# Designing a minibinder against an Arc family protein

The surface this binder covers is mostly helical, with hydrophobic side chains set among polar ones and an exposed phenylalanine toward one end. It belongs to an Arc family DNA-binding protein from Paracoccus. Structures and binding verdicts here are all computed, not measured.

Target: MHRDRRQWKVSTPMPRAQVNRESDRFMLRLPEGMRNRIRVAAEANNRSMNSEMVSALEEKYPSPRIDEAVCDAIRNIEVAIDGFSSSPPSVENAKIITSLEANLEALRAIAKQLSPTG

Starting binder, 68 residues: SDQIRILIEYLKKMAGDNEEDRKMVDQIEKLFEDAEKSNIDDTQKRALITVIESLIQIFIYVYIQKNQ

Here is the predicted structure of the unmutated complex.
Amino acid sequence: MHRDRRQWKVSTPMPRAQVNRESDRFMLRLPEGMRNRIRVAAEANNRSMNSEMVSALEEKYPSPRIDEAVCDAIRNIEVAIDGFSSSPPSVENAKIITSLEANLEALRAIAKQLSPTG
Amino acid sequence: SDQIRILIEYLKKMAGDNEEDRKMVDQIEKLFEDAEKSNIDDTQKRALITVIESLIQIFIYVYIQKNQ
């Protein structure tokens, strides 16, 4: 129904086939020879040139580490618990605090597994 | 909120029969349901949504790492 687009695209090669339009894209000028070196490396790794370049950039500029994300989430949960604990007591607030505490315990267990010193 | 509900349903499918994963997803779902049912102000609700989104993200990261 809303997602039924399988048949009408075949007759015309739509530019819609270009990669995800919300993808972060830019032009990059490469020194002579570098494009071919990237191509050779990508072939050796059984992946596209784009994937090869993204992998190399990810090594240099990694996404936030999972350990940092877990620590940030723990902090956000602790702040939320404090906020609900400072509000007038209610059955609803008690349920929310209990749910937050359960998730906090799970995150603390994950954080311990990610930390070398435990 | 419909987006978070959809994501939680996907997390349930990812967890499958693994009891540890299902326990984590169930905890996230319970927090979301409690937030949806609550008569709390918008600031508190946004704080809970932020927590829930972080929990979903962390579940996905941990799941992928365990199942590579």

The binder meets the target through its helices 2 and 3 and the loop between them. Mutations always refer to the binder. Each variant is built from, and compared with, the best design so far, called the incumbent.

1. The I58F variant is one to drop, with far worse predicted binding. I58, on helix 3, rests against target V70 and L107. With phenylalanine there, no reliable complex emerges, which suggests that the ring is too bulky for this aliphatic site.

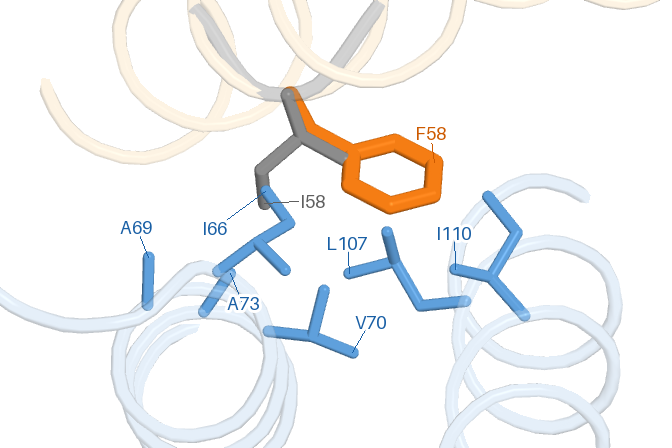
I58F near target V70 and L107, with the old side chain gray, the new one orange and target residues blue. These views use one predicted model apiece and draw its polar contacts as dashes; the discussion ignores those that don't recur across predictions.

2. In a phrase, I40K+L55N is predicted to be much worse. In the loop, K40 keeps the contact with target F84 and adds a hydrogen bond to N93. On helix 3, N55 hydrogen-bonds to target N103 but gives up leucine's packing on N103 and L107, and the binder shifts. The new bonds probably cannot repay the lost hydrophobic burial, though neither mutation is tested alone.

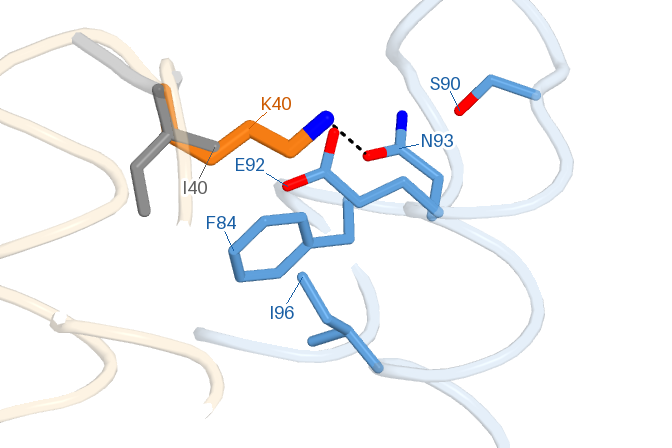
I40K beside target F84 and N93.

3. Q44L renders the binder far weaker in the prediction. Q44, on helix 3, lies against target F84 and hydrogen-bonds to S87. Leucine cannot make that bond, and its branched shape may fit poorly; the model finds no dependable placement for the binder.

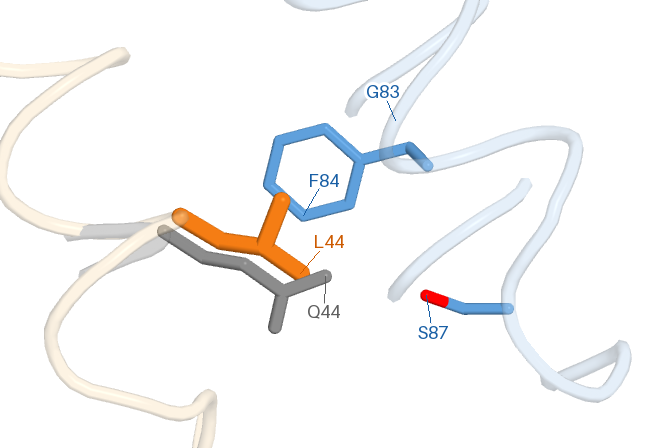
Q44L beside target F84 and S87.

4. L31Y+L55Y is classed as strongly reducing predicted affinity. Position 31, on helix 2, trades target S99 and L100 for Q7, while Y55 leaves L107 and reaches W8 and I77. Both tyrosines hydrogen-bond to target N103, but the binder moves, and its M24 and Q27 lose their contacts. Together, the rings seem to force a poorer arrangement.

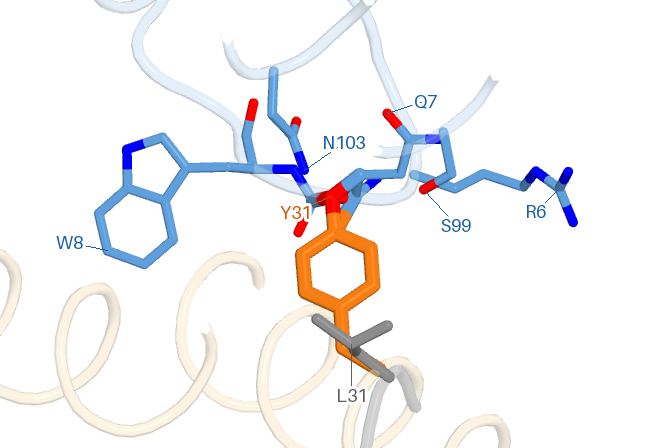
L31Y among target Q7, S99 and N103.

5. The L55F variant is a drop, expected to bind far worse. Leucine's fit against target N103 and L107 gives way to no trustworthy complex. Since this mutation stands alone, we can infer that hydrophobicity is insufficient at position 55: shape matters too.

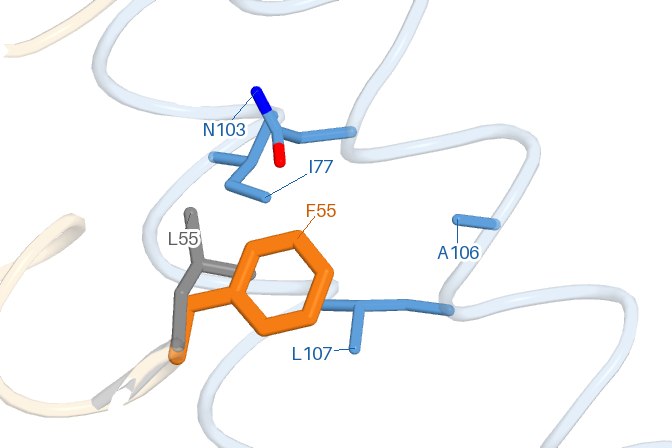
L55F near target N103 and L107.

6. Summed up briefly, L48E+L55M is much worse in the model. L48, on helix 3, sits among target F84, I96 and L100, and the variant has no convincing bound position. Burying a carboxylate in that oily patch is a likely cause, although methionine at 55 may contribute.

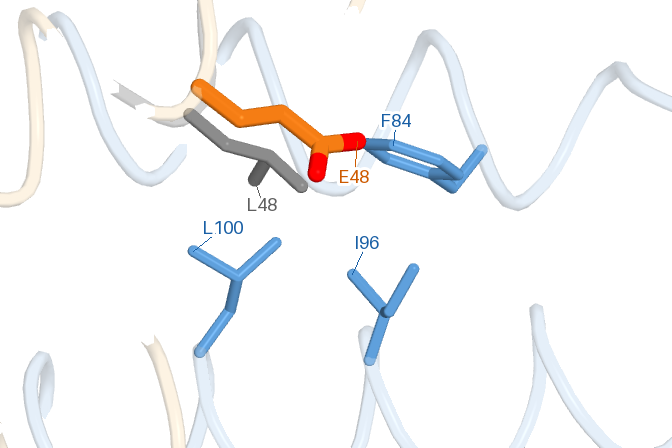
L48E facing target F84, I96 and L100.

7. S38D+Q44M leaves the binder with far lower predicted affinity. Loop residue S38 grazes target E92 and I96, whereas aspartate makes no lasting contact and might be repelled by E92. M44 lies on target G83 and F84 without the bond to S87. Binder M24 and Q27 also lose their contacts, and the blame cannot be divided between the mutations.

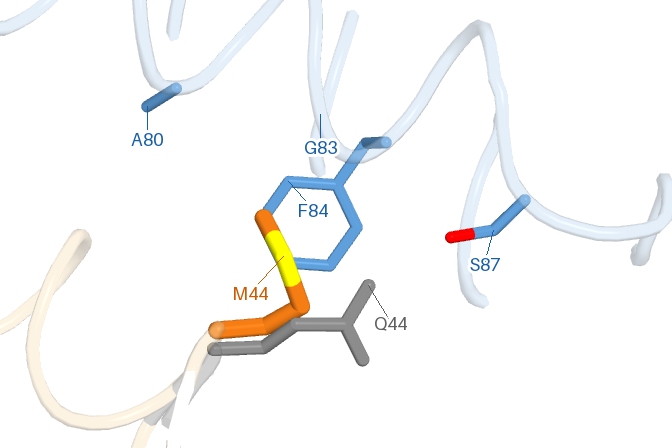
Q44M beside target G83, F84 and S87.

8. S38G classifies as affinity-reducing in the prediction, by a plain margin. Glycine still brushes target E92 but no longer I96. So small a contact change explains little; serine may instead help hold the loop's shape.

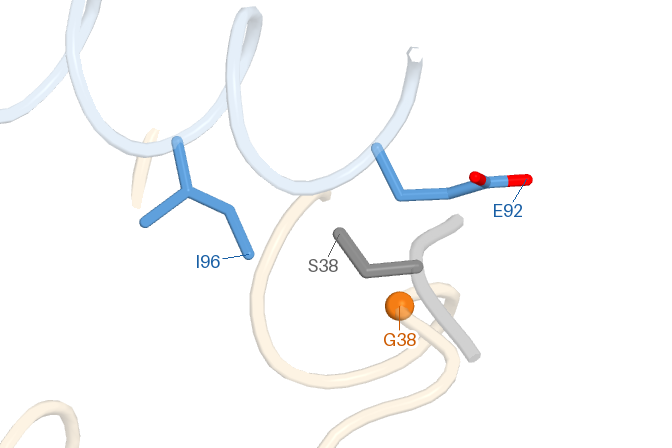
S38G near target E92 and I96.

9. The L48F variant is discarded, with far poorer computed binding. Phenylalanine preserves the hydrophobic character facing target F84, I96 and L100, yet no credible complex forms. The space apparently suits leucine and cannot take a ring.

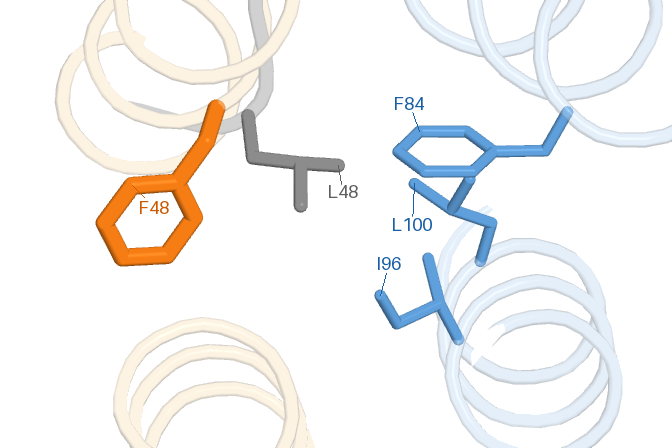
L48F facing target F84, I96 and L100.

10. Put briefly, D34L is predicted to be much better. On helix 2, aspartate hydrogen-bonds to target S99; leucine instead packs against I96 and K95, whose long side chain offers a hydrocarbon surface. Binder I58 also gains target I66, while L31 stops packing on S99. Replacing a charge at the edge of the hydrophobic patch probably extends the buried surface. This variant becomes the incumbent.

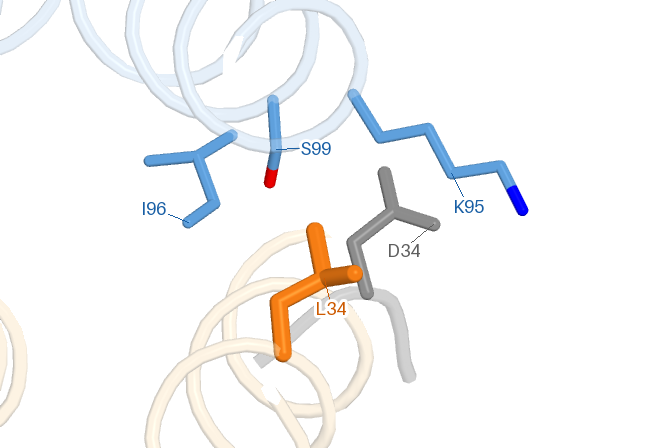
D34L beside target K95, I96 and S99.

11. D2R makes the binder neither stronger nor weaker in the model. Position 2, on helix 1, has no persistent target contact with either side chain, so the charge reversal has little to act on. The D34L design stays.

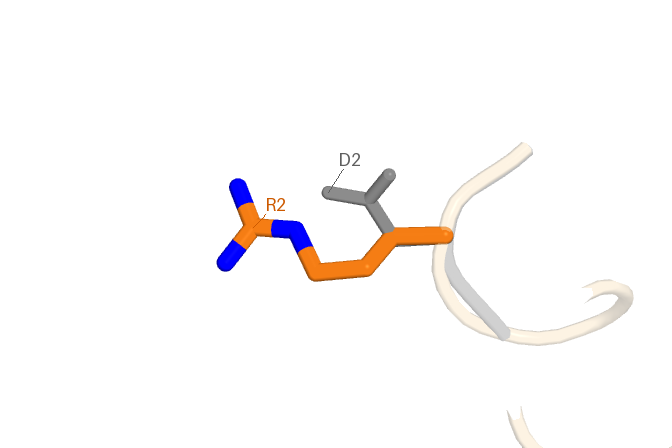
D2R, with no target residue close enough to be drawn.

12. Q27K+I28L falls in the affinity-neutral class of predictions. On helix 2, K27 keeps glutamine's packing on target A102 and its backbone hydrogen bond to N103. Position 28 goes from grazing N103 to a backbone bond with it. These small adjustments bring no clear gain, and neither mutation is kept.

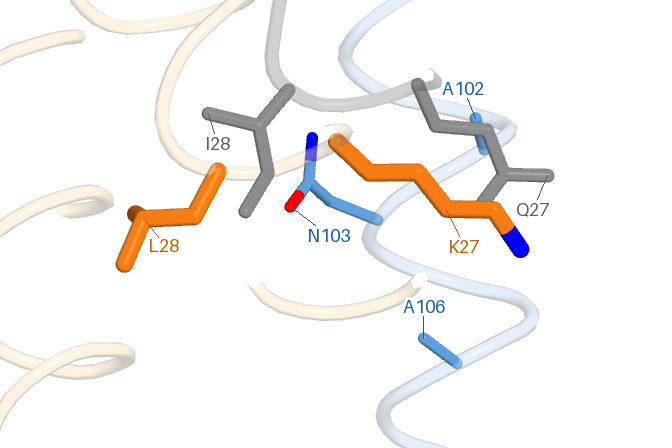
Q27K and I28L near target A102 and N103.

13. The K30N+V51I variant is a keeper, predicted to bind plainly better. On helix 2, K30 only skims target S99, while asparagine hydrogen-bonds to it. On helix 3, I51 meets target N76 and I77 as valine does, with one more carbon to fill space. The binder shifts, and L31 gains a backbone bond to S99. Either mutation could be responsible, and both join D34L in the new incumbent.

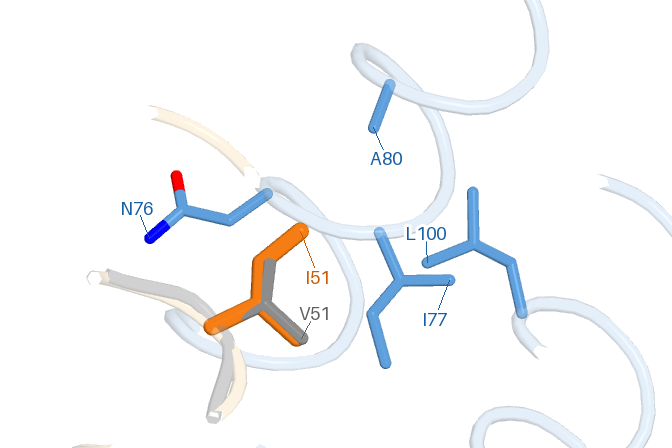
V51I beside target N76 and I77.

14. In a word, the prediction for Q57R+Y61T is neutral. On helix 3, position 57 has no regular target partner before or after, and threonine retains tyrosine's contact with target I66 as the binder shifts. The ring at 61 appears dispensable, but the incumbent stands.

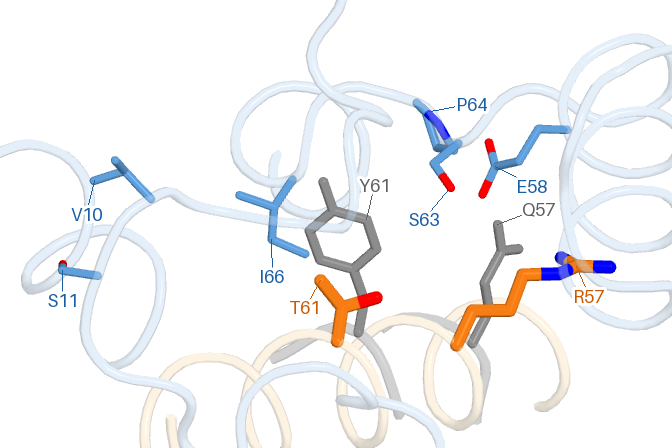
Q57R and Y61T, with target residues including V10, P64 and I66.

15. Q27D leaves expected affinity about where it was. The binder moves, and the shorter aspartate loses target A102 while the backbone bond to N103 survives. That packing seems to matter little, and the incumbent is unchanged.

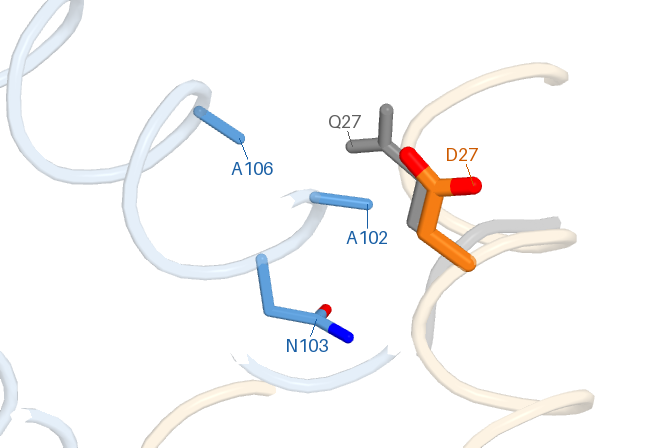
Q27D near target A102 and N103.

16. Q27R is classed as neutral for computed affinity and is not adopted. With a shift of the binder, arginine packs on both target A102 and N103 and preserves the backbone bond. Position 27 thus tolerates either charge, perhaps because that bond depends little on the side chain.

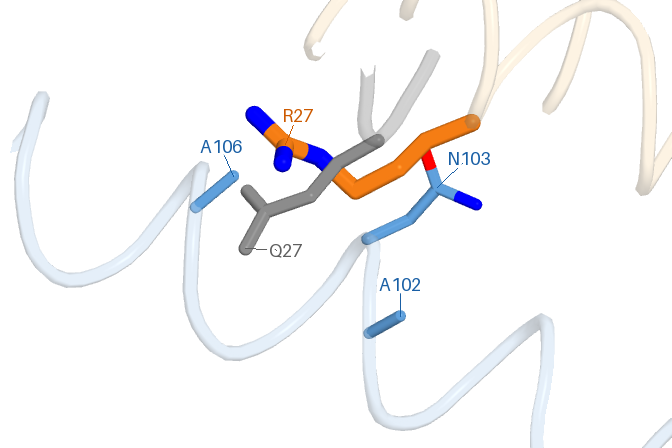
Q27R near target A102 and N103.

17. The Q3P variant brings no predicted gain or loss. Neither residue holds a target contact, although the binder shifts. Proline is often tolerated in a helix's first turn, which may explain the result. The incumbent remains.

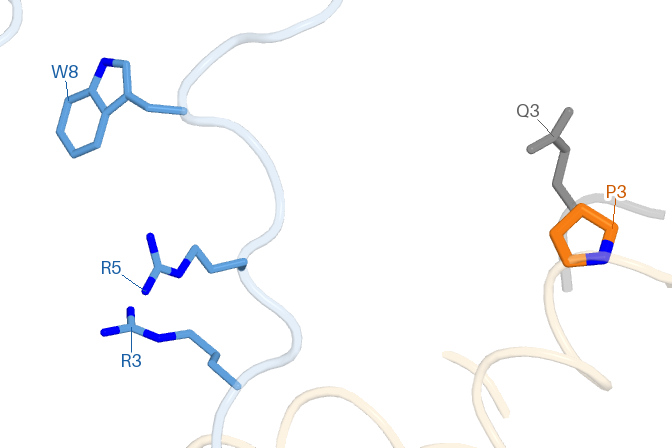
Q3P near target R3, R5 and W8.

18. Q57R alone can be summed up as neutral in the prediction. Glutamine has no stable partner, while arginine comes near the like charge of target R5 in a shifted complex. Any repulsion appears too small to matter, and the mutation is not kept.

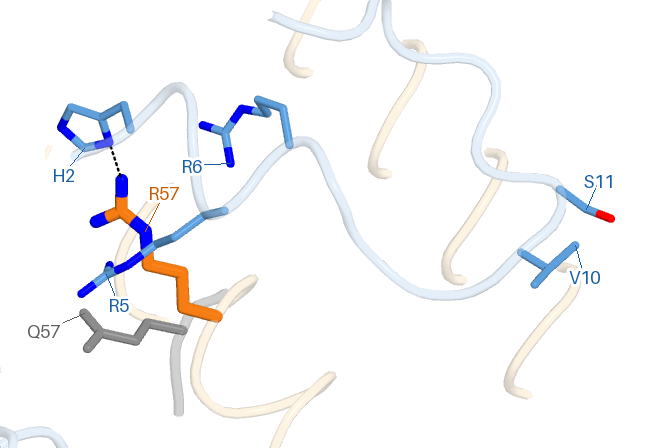
Q57R near target R5, R6 and V10.

The best design overall is K30N+D34L+V51I. It is predicted to bind far better than the start, with a confidently modelled interface.

Final binder: SDQIRILIEYLKKMAGDNEEDRKMVDQIENLFELAEKSNIDDTQKRALITIIESLIQIFIYVYIQKNQ

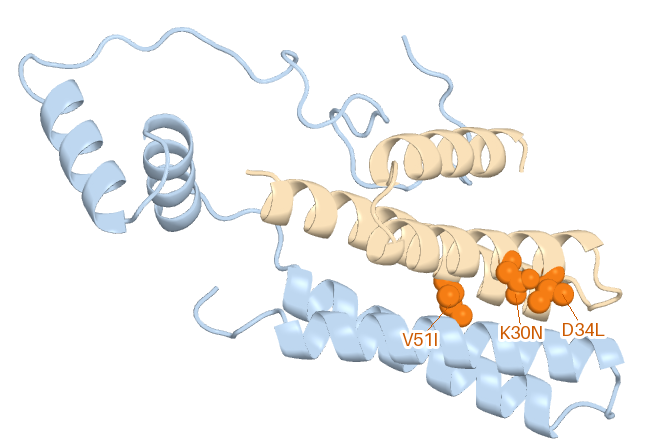
The final complex, with the target pale blue, the binder pale orange and the side chains that differ from the start as orange spheres.

The predictions favor a closely fitted aliphatic core. Binder L48 covers target F84, I96 and L100; L55 covers N103 and L107; and I58 covers I66, V70 and L107. Phenylalanine at any of these positions is strongly disfavored. Variants with polar or charged residues at 48 or 55 also fare badly, though always with a second mutation present. Binder L31 on target L100 and I40 on F84 flank this core.

The clearest predicted gain comes from leucine at 34, against target K95 and I96. Asparagine at 30, bonded to target S99, and isoleucine at 51, against N76 and I77, are favored as a pair.

The predictions also favor keeping S38 and Q44. The final Q44 packs on target F84 without its original bond to S87, so its value may lie partly in shape. Binder positions 2, 3, 27, 28, 57 and 61 accept the substitutions tried with little computed change. Elsewhere, avoid adding rings to the core or trading its packing for hydrogen bonds.